Researcher: The target is a DUF4309 domain-containing protein from Shimazuella.

Target sequence: MEKICNGFHISSRFASTSLTTINTSHAAPNTKVVVSKHHQSHQQTIINIEKFASQGKTVNSENFGVHSKTEDIIKKWGKPDEGSDENWLYYSKRGMDIVAEKGKVVKIYSTDKSYYDITYKEVKRTLGKPIKEVKGQDGYYITYKAGKNTLEFGFYYNNEGTKPSTLAGLNVF

Starting minibinder sequence: MKKFKLKNLEVYASSGKDPEELREAIYEAYEEYEDREEFIEAVVELMKELLEEKGPGEAHVRLGKRRIRVRYDGEKFTVFVA

Modelled complex:
């Protein structure tokens, strides 16, 4: 019980399932492939993720964020999913888990279709060096400061379980 | 020889309780159990142990699509597993 270190974050959710289609044609030598649009779209999504996180929000939290009142969330979005309580609101159809203390949001876990196929390499290329990286048994996590908030990305591993692959979800807190 | 992979997990424990202690215990339990449902039962017991040791409160664990909530009022546990 000598591990009092809080260096292991391990809070992430997966399952953004959006697929961006790449159209290709090879009927003639003049076929063009527009692969760079997917990278630009991912890059812009990552930039937006960081921008919203600096406000305590996610791309899919609307006007709610860290410090929001849970009663306001329930008024607007309705009853959370079964199994929710005053400290953990599940909104699976919105891709969100909301953690609260004393009626105020302290952390938002987010998935969204726009996260689909975003990779660890793309996040680091776009946002630079994270302040922390942690290899957990359940996934790979990197952390950035976003204003006064913290932005943590969680990644699936590749098939070998050795390297981070695609984005599973993220936390803002 | 695991029949299942440990998916990205989310752990919450009410104020005054360390979610990282629970997370580490879950990692250790994952090494001990081959069956997913036996593992989930072990996680429930770990959550009860945390709350017994640290006092009344609640803990939440999300394991992929599975959701586990344990609340302890100082006398009884209320457990929800979906």
């Amino acid at each position: 019980m000598e591990k009092i270190c809080n260096g292991f974050h391990i809070s992430s959710r997966f399952a953004s399932t959006s697929l961006t289609t790449i159209n290709t044609s090879h009927a003639a030598p003049n076929t063009k492939v527009v692969v760079s649009k997917h990278h630009q779209s991912h890059q812009q999504t990552i930039i937006n993720i960081e921008k919203f996180a600096s406000q305590g929000k996610t791309v899919n939290s609307e006007n709610f964020g860290v410090h929001s009142k849970t009663e306001d969330i329930i008024k607007k979005w309705g009853k959370p999913d079964e199994g929710s309580d005053e400290n953990w609101l599940y909104y699976s159809k919105r891709g969100m888990d909301i953690v609260a203390e004393k009626g105020k949001v302290v952390k938002i876990y987010s998935t969204d279709k726009s996260y689909y196929d975003i990779t660890y390499k793309e996040v680091k290329r776009t946002l630079g060096k994270p302040i922390k990286e942690v290899k957990g048994q359940d996934g790979y996590y990197i952390t950035y400061k976003a204003g006064k908030n913290t932005l943590e990305f969680g990644f699936y591993y590749n098939n070998e379980g050795t390297k981070p692959s695609t984005l599973a979800g993220l936390n803002v807190f | 020889m695991k029949k299942f992979k440990l998916k990205n997990l989310e752990v919450y424990a009410s104020s005054g309780k360390d979610p990282e202690e629970l997370r580490e215990a879950i990692y250790e339990a994952y090494e001990e159990y081959e069956d997913r449902e036996e593992f989930i039962e072990a996680v429930v017991e770990l959550m009860k142990e945390l709350l017994e040791e640290k006092g009344p409160g609640e803990a939440h664990v999300r394991l992929g699509k599975r959701r586990i909530r344990v609340r302890y009022d100082g006398e009884k546990f209320t457990v929800f597993v979906a």

Modeller: Every structure and change in binding discussed here is predicted, not measured.

Researcher: Are the binder edits N8E and R71L tolerated together without loss of affinity?

Modeller: No, predicted affinity is lost. Binder loop residue N8 lightly brushes target D138, Y156 and A168, while R71, on binder strand 3, grazes target D85 and E86. Neither replacement keeps a steady contact, and the pose shifts. Adding negative charge and removing positive charge near acidic residues may hurt, but the two effects can't be separated.

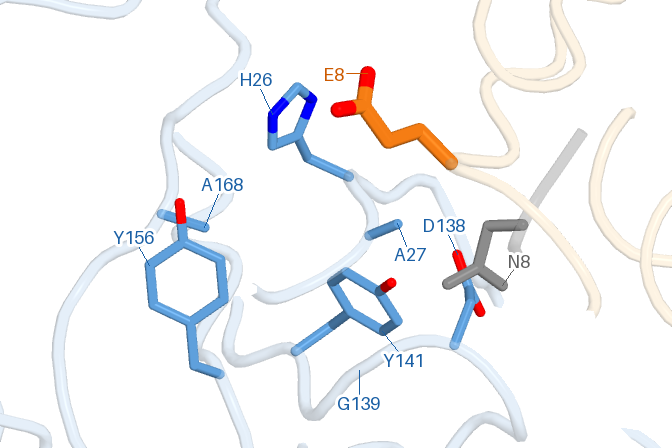
N8E, with the old side chain gray, the new one orange, and target residues including D138, Y141, Y156 and A168 blue. Each close-up shows one of several predicted models, with close polar atoms joined by dashes; the text goes by what most predictions agree on, which may be fewer bonds.

Researcher: Does the variant with S15T and Y27E lose or gain affinity relative to the parent sequence?

Modeller: It loses a great deal of predicted affinity, and no reliable pose emerges. In the parent sequence, loop residue S15 hydrogen-bonds to target E101. Y27, on helix 1, rests against target G136, Q137 and D138 and hydrogen-bonds to D138. Replacing that ring with an acid beside an aspartate is a plausible cause, though S15T may contribute.

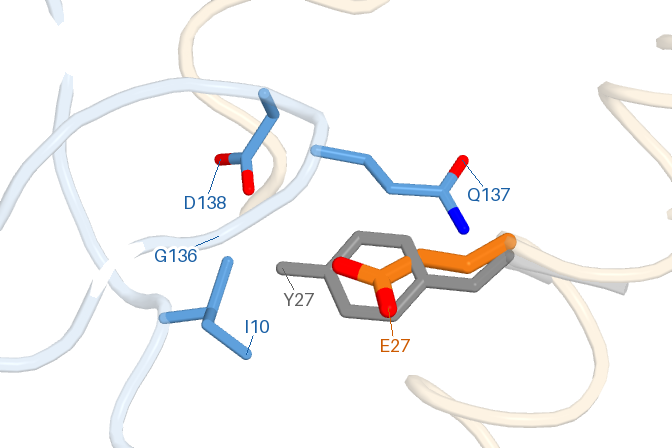
Y27E laid onto the earlier design's pose, with target G136, Q137 and D138.

Researcher: I'm curious whether L9Y with F80Y leaves the target bound more firmly.

Modeller: No, far less firmly, according to the prediction. L9, on binder strand 1, lies against target D138 and hydrogen-bonds to it through the backbone. F80, on binder strand 4, sits against target G83. The variant can't be placed with confidence. One or both sites may lack room for a larger, more polar side chain.

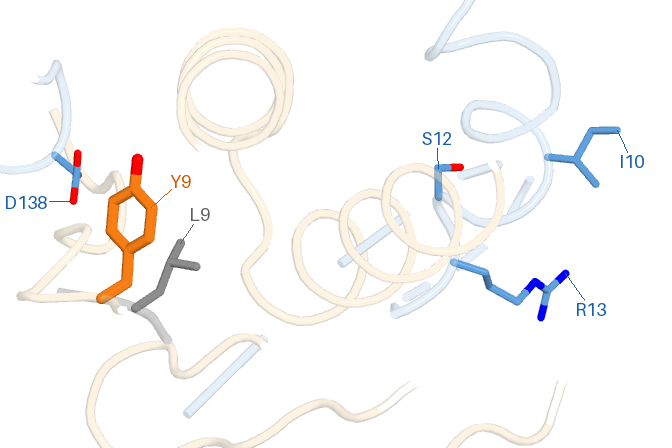
L9Y, with target I10, S12, R13 and D138.

Researcher: Is the variant with S15E and R36E a stronger binder than the parent sequence?

Modeller: Yes, it is predicted to be stronger, and both edits carry forward. Binder position 15 gives up its hydrogen bond to target E101, and position 36, on helix 2, has no steady target contact before or after. The pose shifts, and binder R69 gains a hydrogen bond to the backbone of target S84. That may help, but the contacts don't reveal which edit is responsible.

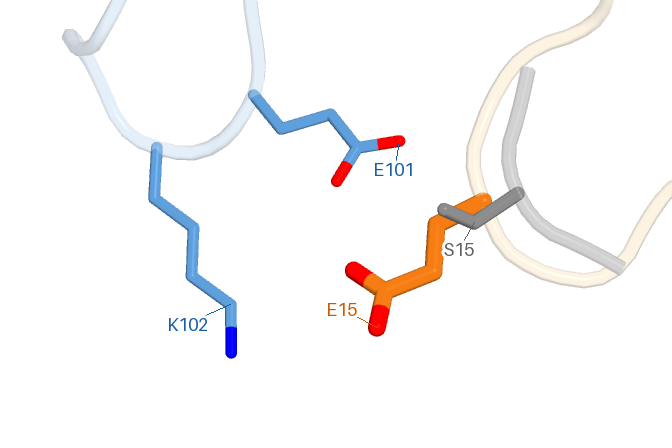
S15E, with target E101 and K102.

Researcher: Assess whether L6R damages binding to the target.

Modeller: It does; predicted binding suffers badly. Binder loop residue L6 nestles against target Q137 and D138, whereas arginine finds no lasting partner. The pose shifts, separating binder Y12 from target N87 and breaking binder R69's bond to target S84. Leucine's snug fit apparently matters more here than a charge complementary to the aspartate.

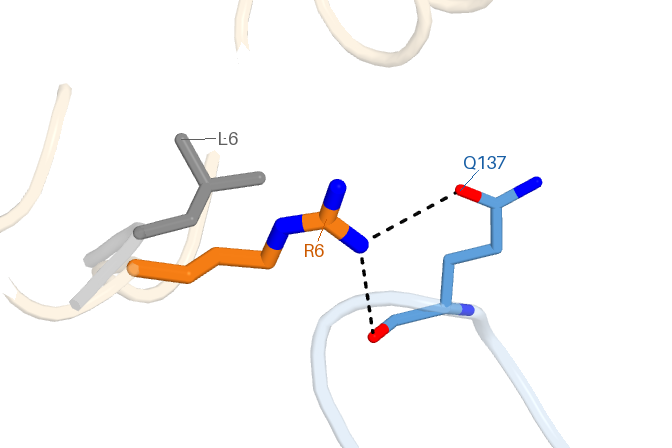
L6R, with the old binder laid onto the new pose beside target Q137.

Researcher: R23Q: good idea or bad idea for binding?

Modeller: Neither, really. Predicted binding holds about steady, and the parent sequence keeps R23. This helix 1 arginine forms a salt bridge with target D138, while glutamine makes no stable contact. The bridge from binder R67 to target D81 also goes as the pose shifts. Both seem dispensable, perhaps because water competes well for these charges.

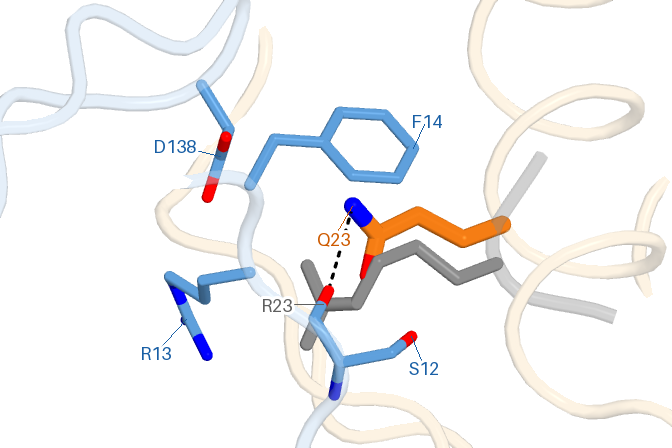
R23Q, with target S12, R13, F14 and D138.

Researcher: Is L6D tolerated without loss of affinity?

Modeller: No, predicted affinity falls sharply, leaving no trustworthy pose. Aspartate would put a negative charge where leucine meets target Q137 and D138. Repulsion could contribute, but since arginine also fares badly, the simpler inference is that binder position 6 needs nonpolar packing.

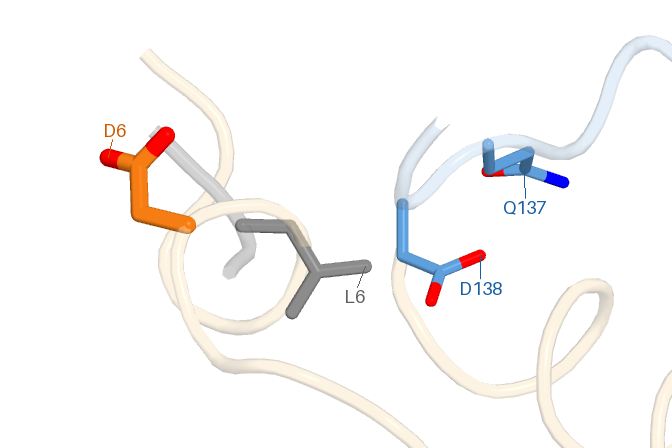
L6D, with target Q137 and D138.

Researcher: Does the variant with L9H and E49V lose or gain affinity?

Modeller: It is predicted to lose heavily, and its placement is uncertain. Binder L9 sits against target D138, whereas E49, on binder helix 2, has no steady target contact. Both variants that put a polar ring at position 9 fare poorly, suggesting that leucine fits best. Each has a second edit, however, and valine could destabilize the helix.

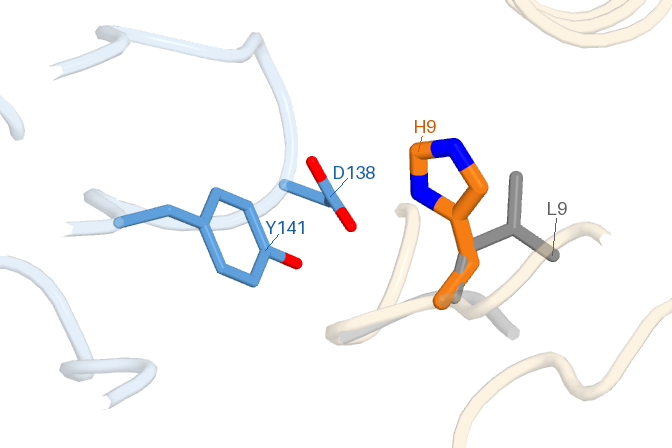
L9H, with target D138 and Y141.

Researcher: Does F80M leave the target bound more firmly than the parent sequence does?

Modeller: No, much less firmly in the prediction. Binder F80 lies against target E82 and G83, and methionine holds neither. In the shifted pose, binder V11 and Y12 gain contacts with target K107 and E101, respectively. But binder L6 leaves target Q137, and binder N8 loses its hydrogen bonds to target D138 and Y141. A flat, nonpolar ring probably suits the exposed backbone at glycine better than a flexible chain does.

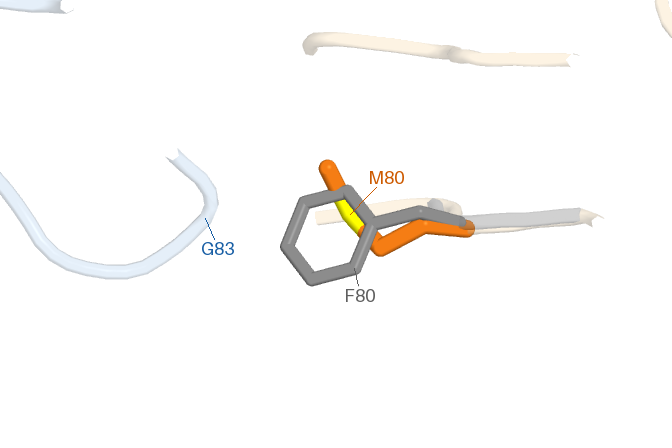
F80M, with the old binder laid onto the new pose beside target G83.

Researcher: Is the H60I variant a stronger binder than the parent sequence?

Modeller: No, it is predicted to be far weaker. H60, on binder strand 2, touches target W88 and hydrogen-bonds to target D85 and Y90. Isoleucine contacts both aromatic residues, but its side chain can't form hydrogen bonds, and the binder adopts a different pose. Hydrophobic contact alone seems insufficient here.

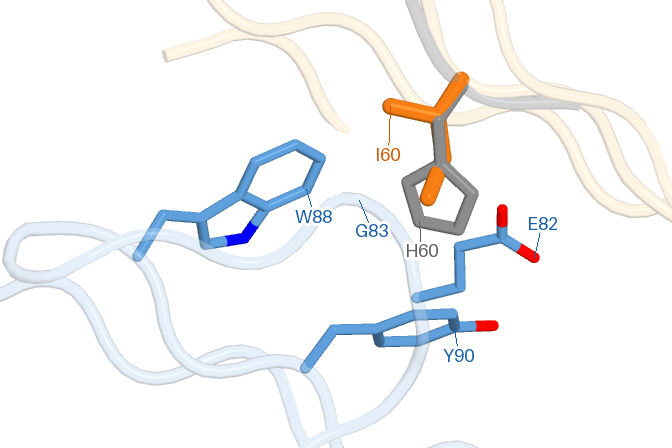
H60I, with the old binder laid onto the new pose near target E82, G83, W88 and Y90.

Researcher: Assess whether Y27W with L50S damages binding.

Modeller: It does; modelled binding suffers. Tryptophan keeps the hydrogen bond to target D138 and spreads across target V134, G136, Q137 and Y141. The shifted pose adds polar contacts elsewhere, but binder N8, Y12 and H60 lose contacts with target D138, N87 and D85, respectively. Binder position 50 has no steady target contact either way, though serine there might weaken helix 2's packing within the fold. Neither edit can be blamed alone.

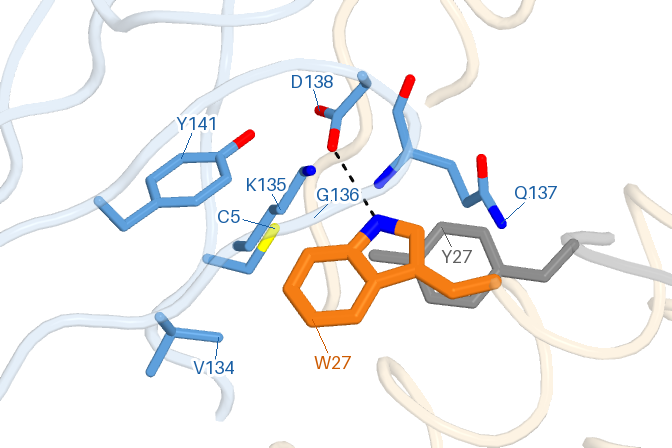
Y27W, with target V134, G136, Q137, D138 and Y141.

Researcher: H60N: good idea or bad idea for binding?

Modeller: Bad idea; predicted binding drops, though less than with isoleucine. Asparagine still touches target W88 but lacks histidine's hydrogen bonds to target D85 and Y90. Binder N8 also loses both its hydrogen bonds as the pose shifts. Together, the two variants suggest that histidine offers a useful combination of ring shape and polar reach.

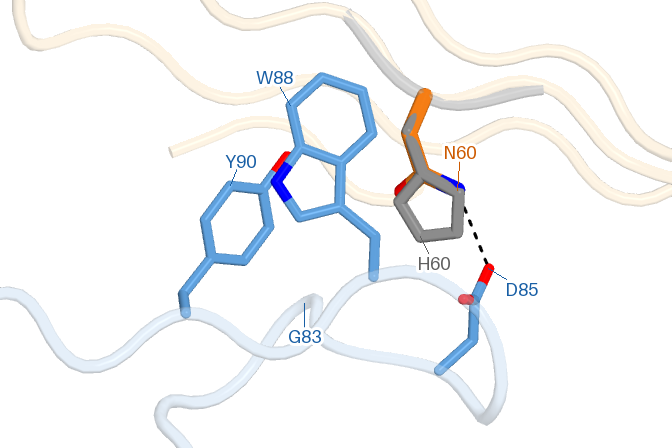
H60N, with the old binder laid onto the new pose near target D85, W88 and Y90.

Researcher: Is N8L tolerated without loss of affinity?

Modeller: No, the predicted loss is large, with no dependable pose. In the parent sequence, N8 hydrogen-bonds to target Y141 and the backbone of target D138. Leucine is similar in size but has no polar side-chain group. Asparagine may also suit the shape of the binder loop. The earlier variant containing N8E is consistent with either explanation.

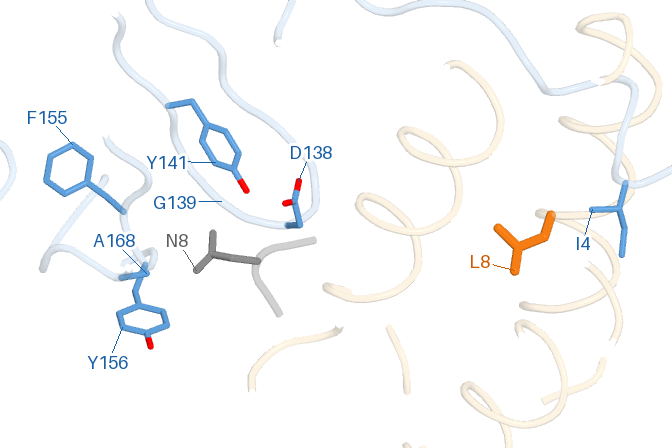
N8L laid onto the earlier design's pose, with target D138, G139, Y141 and Y156.

Researcher: Does the E10Q variant lose or gain affinity relative to the parent sequence?

Modeller: It gains predicted affinity, and E10Q carries forward. E10, on binder strand 1, hydrogen-bonds to target N171 but sits near the like charge of target E152. Glutamine keeps the bond and settles against target W88 and Y109, so relief of repulsion is a likely explanation. Binder K7 also reaches target Y156. The gain comes despite binder N8 losing both hydrogen bonds and binder H60 losing its bond to target Y90.

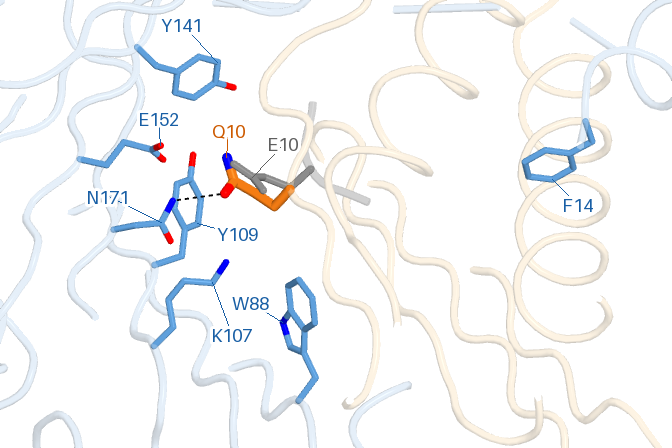
E10Q, with target W88, Y109, E152 and N171.

Researcher: I'm curious whether E58S leaves the target bound more firmly.

Modeller: Yes, more firmly as modelled, so E58S joins the parent sequence. E58, on binder strand 2, touches and hydrogen-bonds to target N87, but lies close to target D85. Serine retains the hydrogen bond without the charge, probably easing another repulsion. The pose shifts and binder R23 loses its salt bridge to target D138, which again appears dispensable.

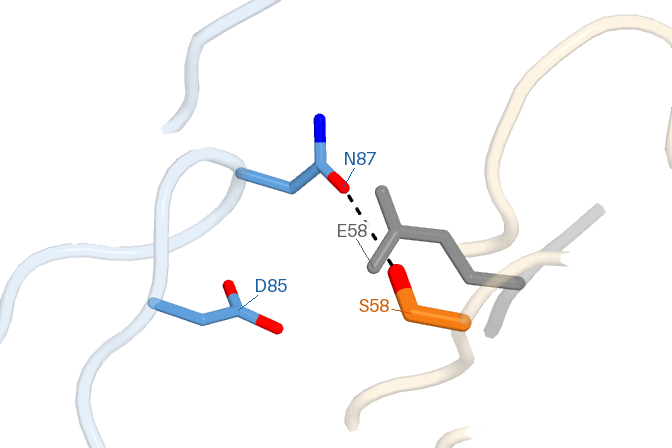
E58S, with target D85 and N87.

Researcher: Is the K7R variant a stronger binder than the parent sequence?

Modeller: No, it is predicted to be roughly equivalent, so K7 stays. At this binder loop position, both lysine and arginine lean on target Y156. Either long, positively charged side chain seems able to supply that contact.

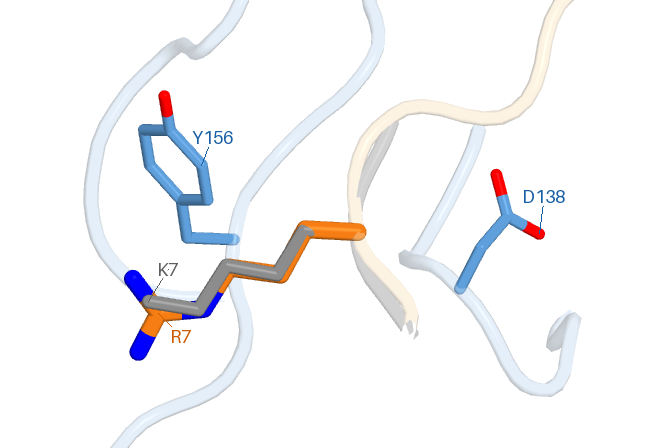
K7R, with target D138 and Y156.

Researcher: Assess whether Q10H damages binding to the target.

Modeller: It doesn't; predicted binding is about the same, and Q10 stays. Histidine gives up glutamine's contacts with target W88 and N171 but remains against target Y109, adding a hydrogen bond to it. Binder N8 regains its bonds to target D138 and Y141, while binder K7 leaves target Y156. These exchanges may balance, and they fit the idea that avoiding negative charge matters most at position 10.

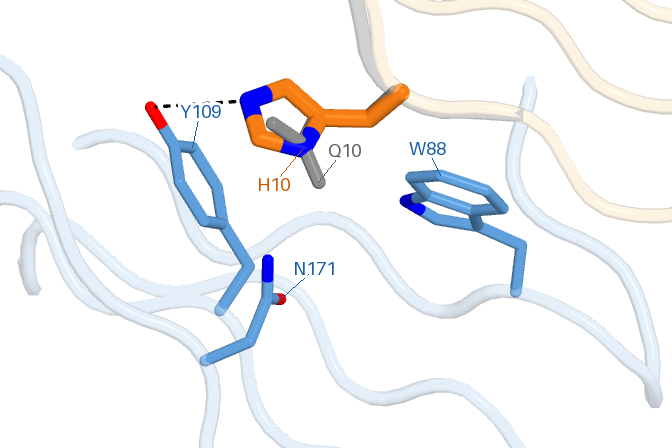
Q10H, with the old binder laid onto the new pose near target W88, Y109 and N171.

Researcher: Which design is best overall?

Modeller: The one carrying S15E, R36E, E10Q and E58S. Its predicted binding is far better than the starting design's, and its interface is modelled with confidence.

Final sequence: MKKFKLKNLQVYASEGKDPEELREAIYEAYEEYEDEEEFIEAVVELMKELLEEKGPGSAHVRLGKRRIRVRYDGEKFTVFVA

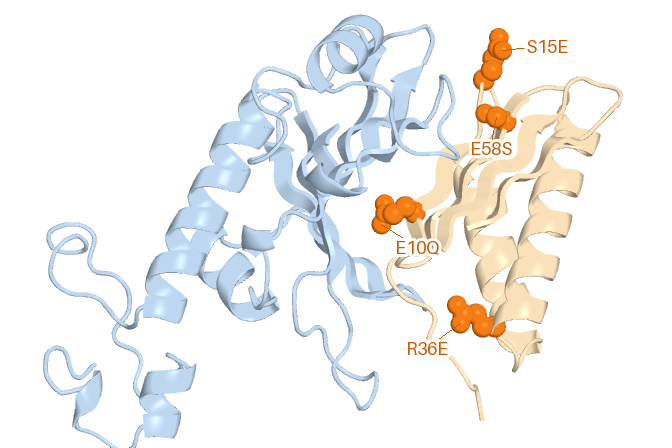
The whole final complex, with the target pale blue, the binder pale orange and side chains that differ from the start as orange spheres.

Researcher: What does this target want from a binder?

Modeller: The predictions favor close packing around the target loop from G136 to D138, supplied by binder L6, L9 and Y27, with a polar N8 alongside. Single edits support L6 and N8, while the evidence for L9 and Y27 comes only from paired edits. Binder F80 provides a nonpolar ring against target E82 and G83, and binder H60 a polar ring that meets target D85 and W88.

They also favor uncharged hydrogen-bonding residues where binder acids would face target acids: glutamine or histidine at position 10, and serine at 58. In the final model, binder Y12 covers target W88 and V99, and binder R62, R67, R69 and R71 meet acidic target residues, though none of these is edited alone. Binder position 7 accepts arginine, and 23 accepts glutamine.

The predictions argue against a charge at binder position 6, leucine at 8, methionine at 80, isoleucine or asparagine at 60, and acids close to target D85 or E152.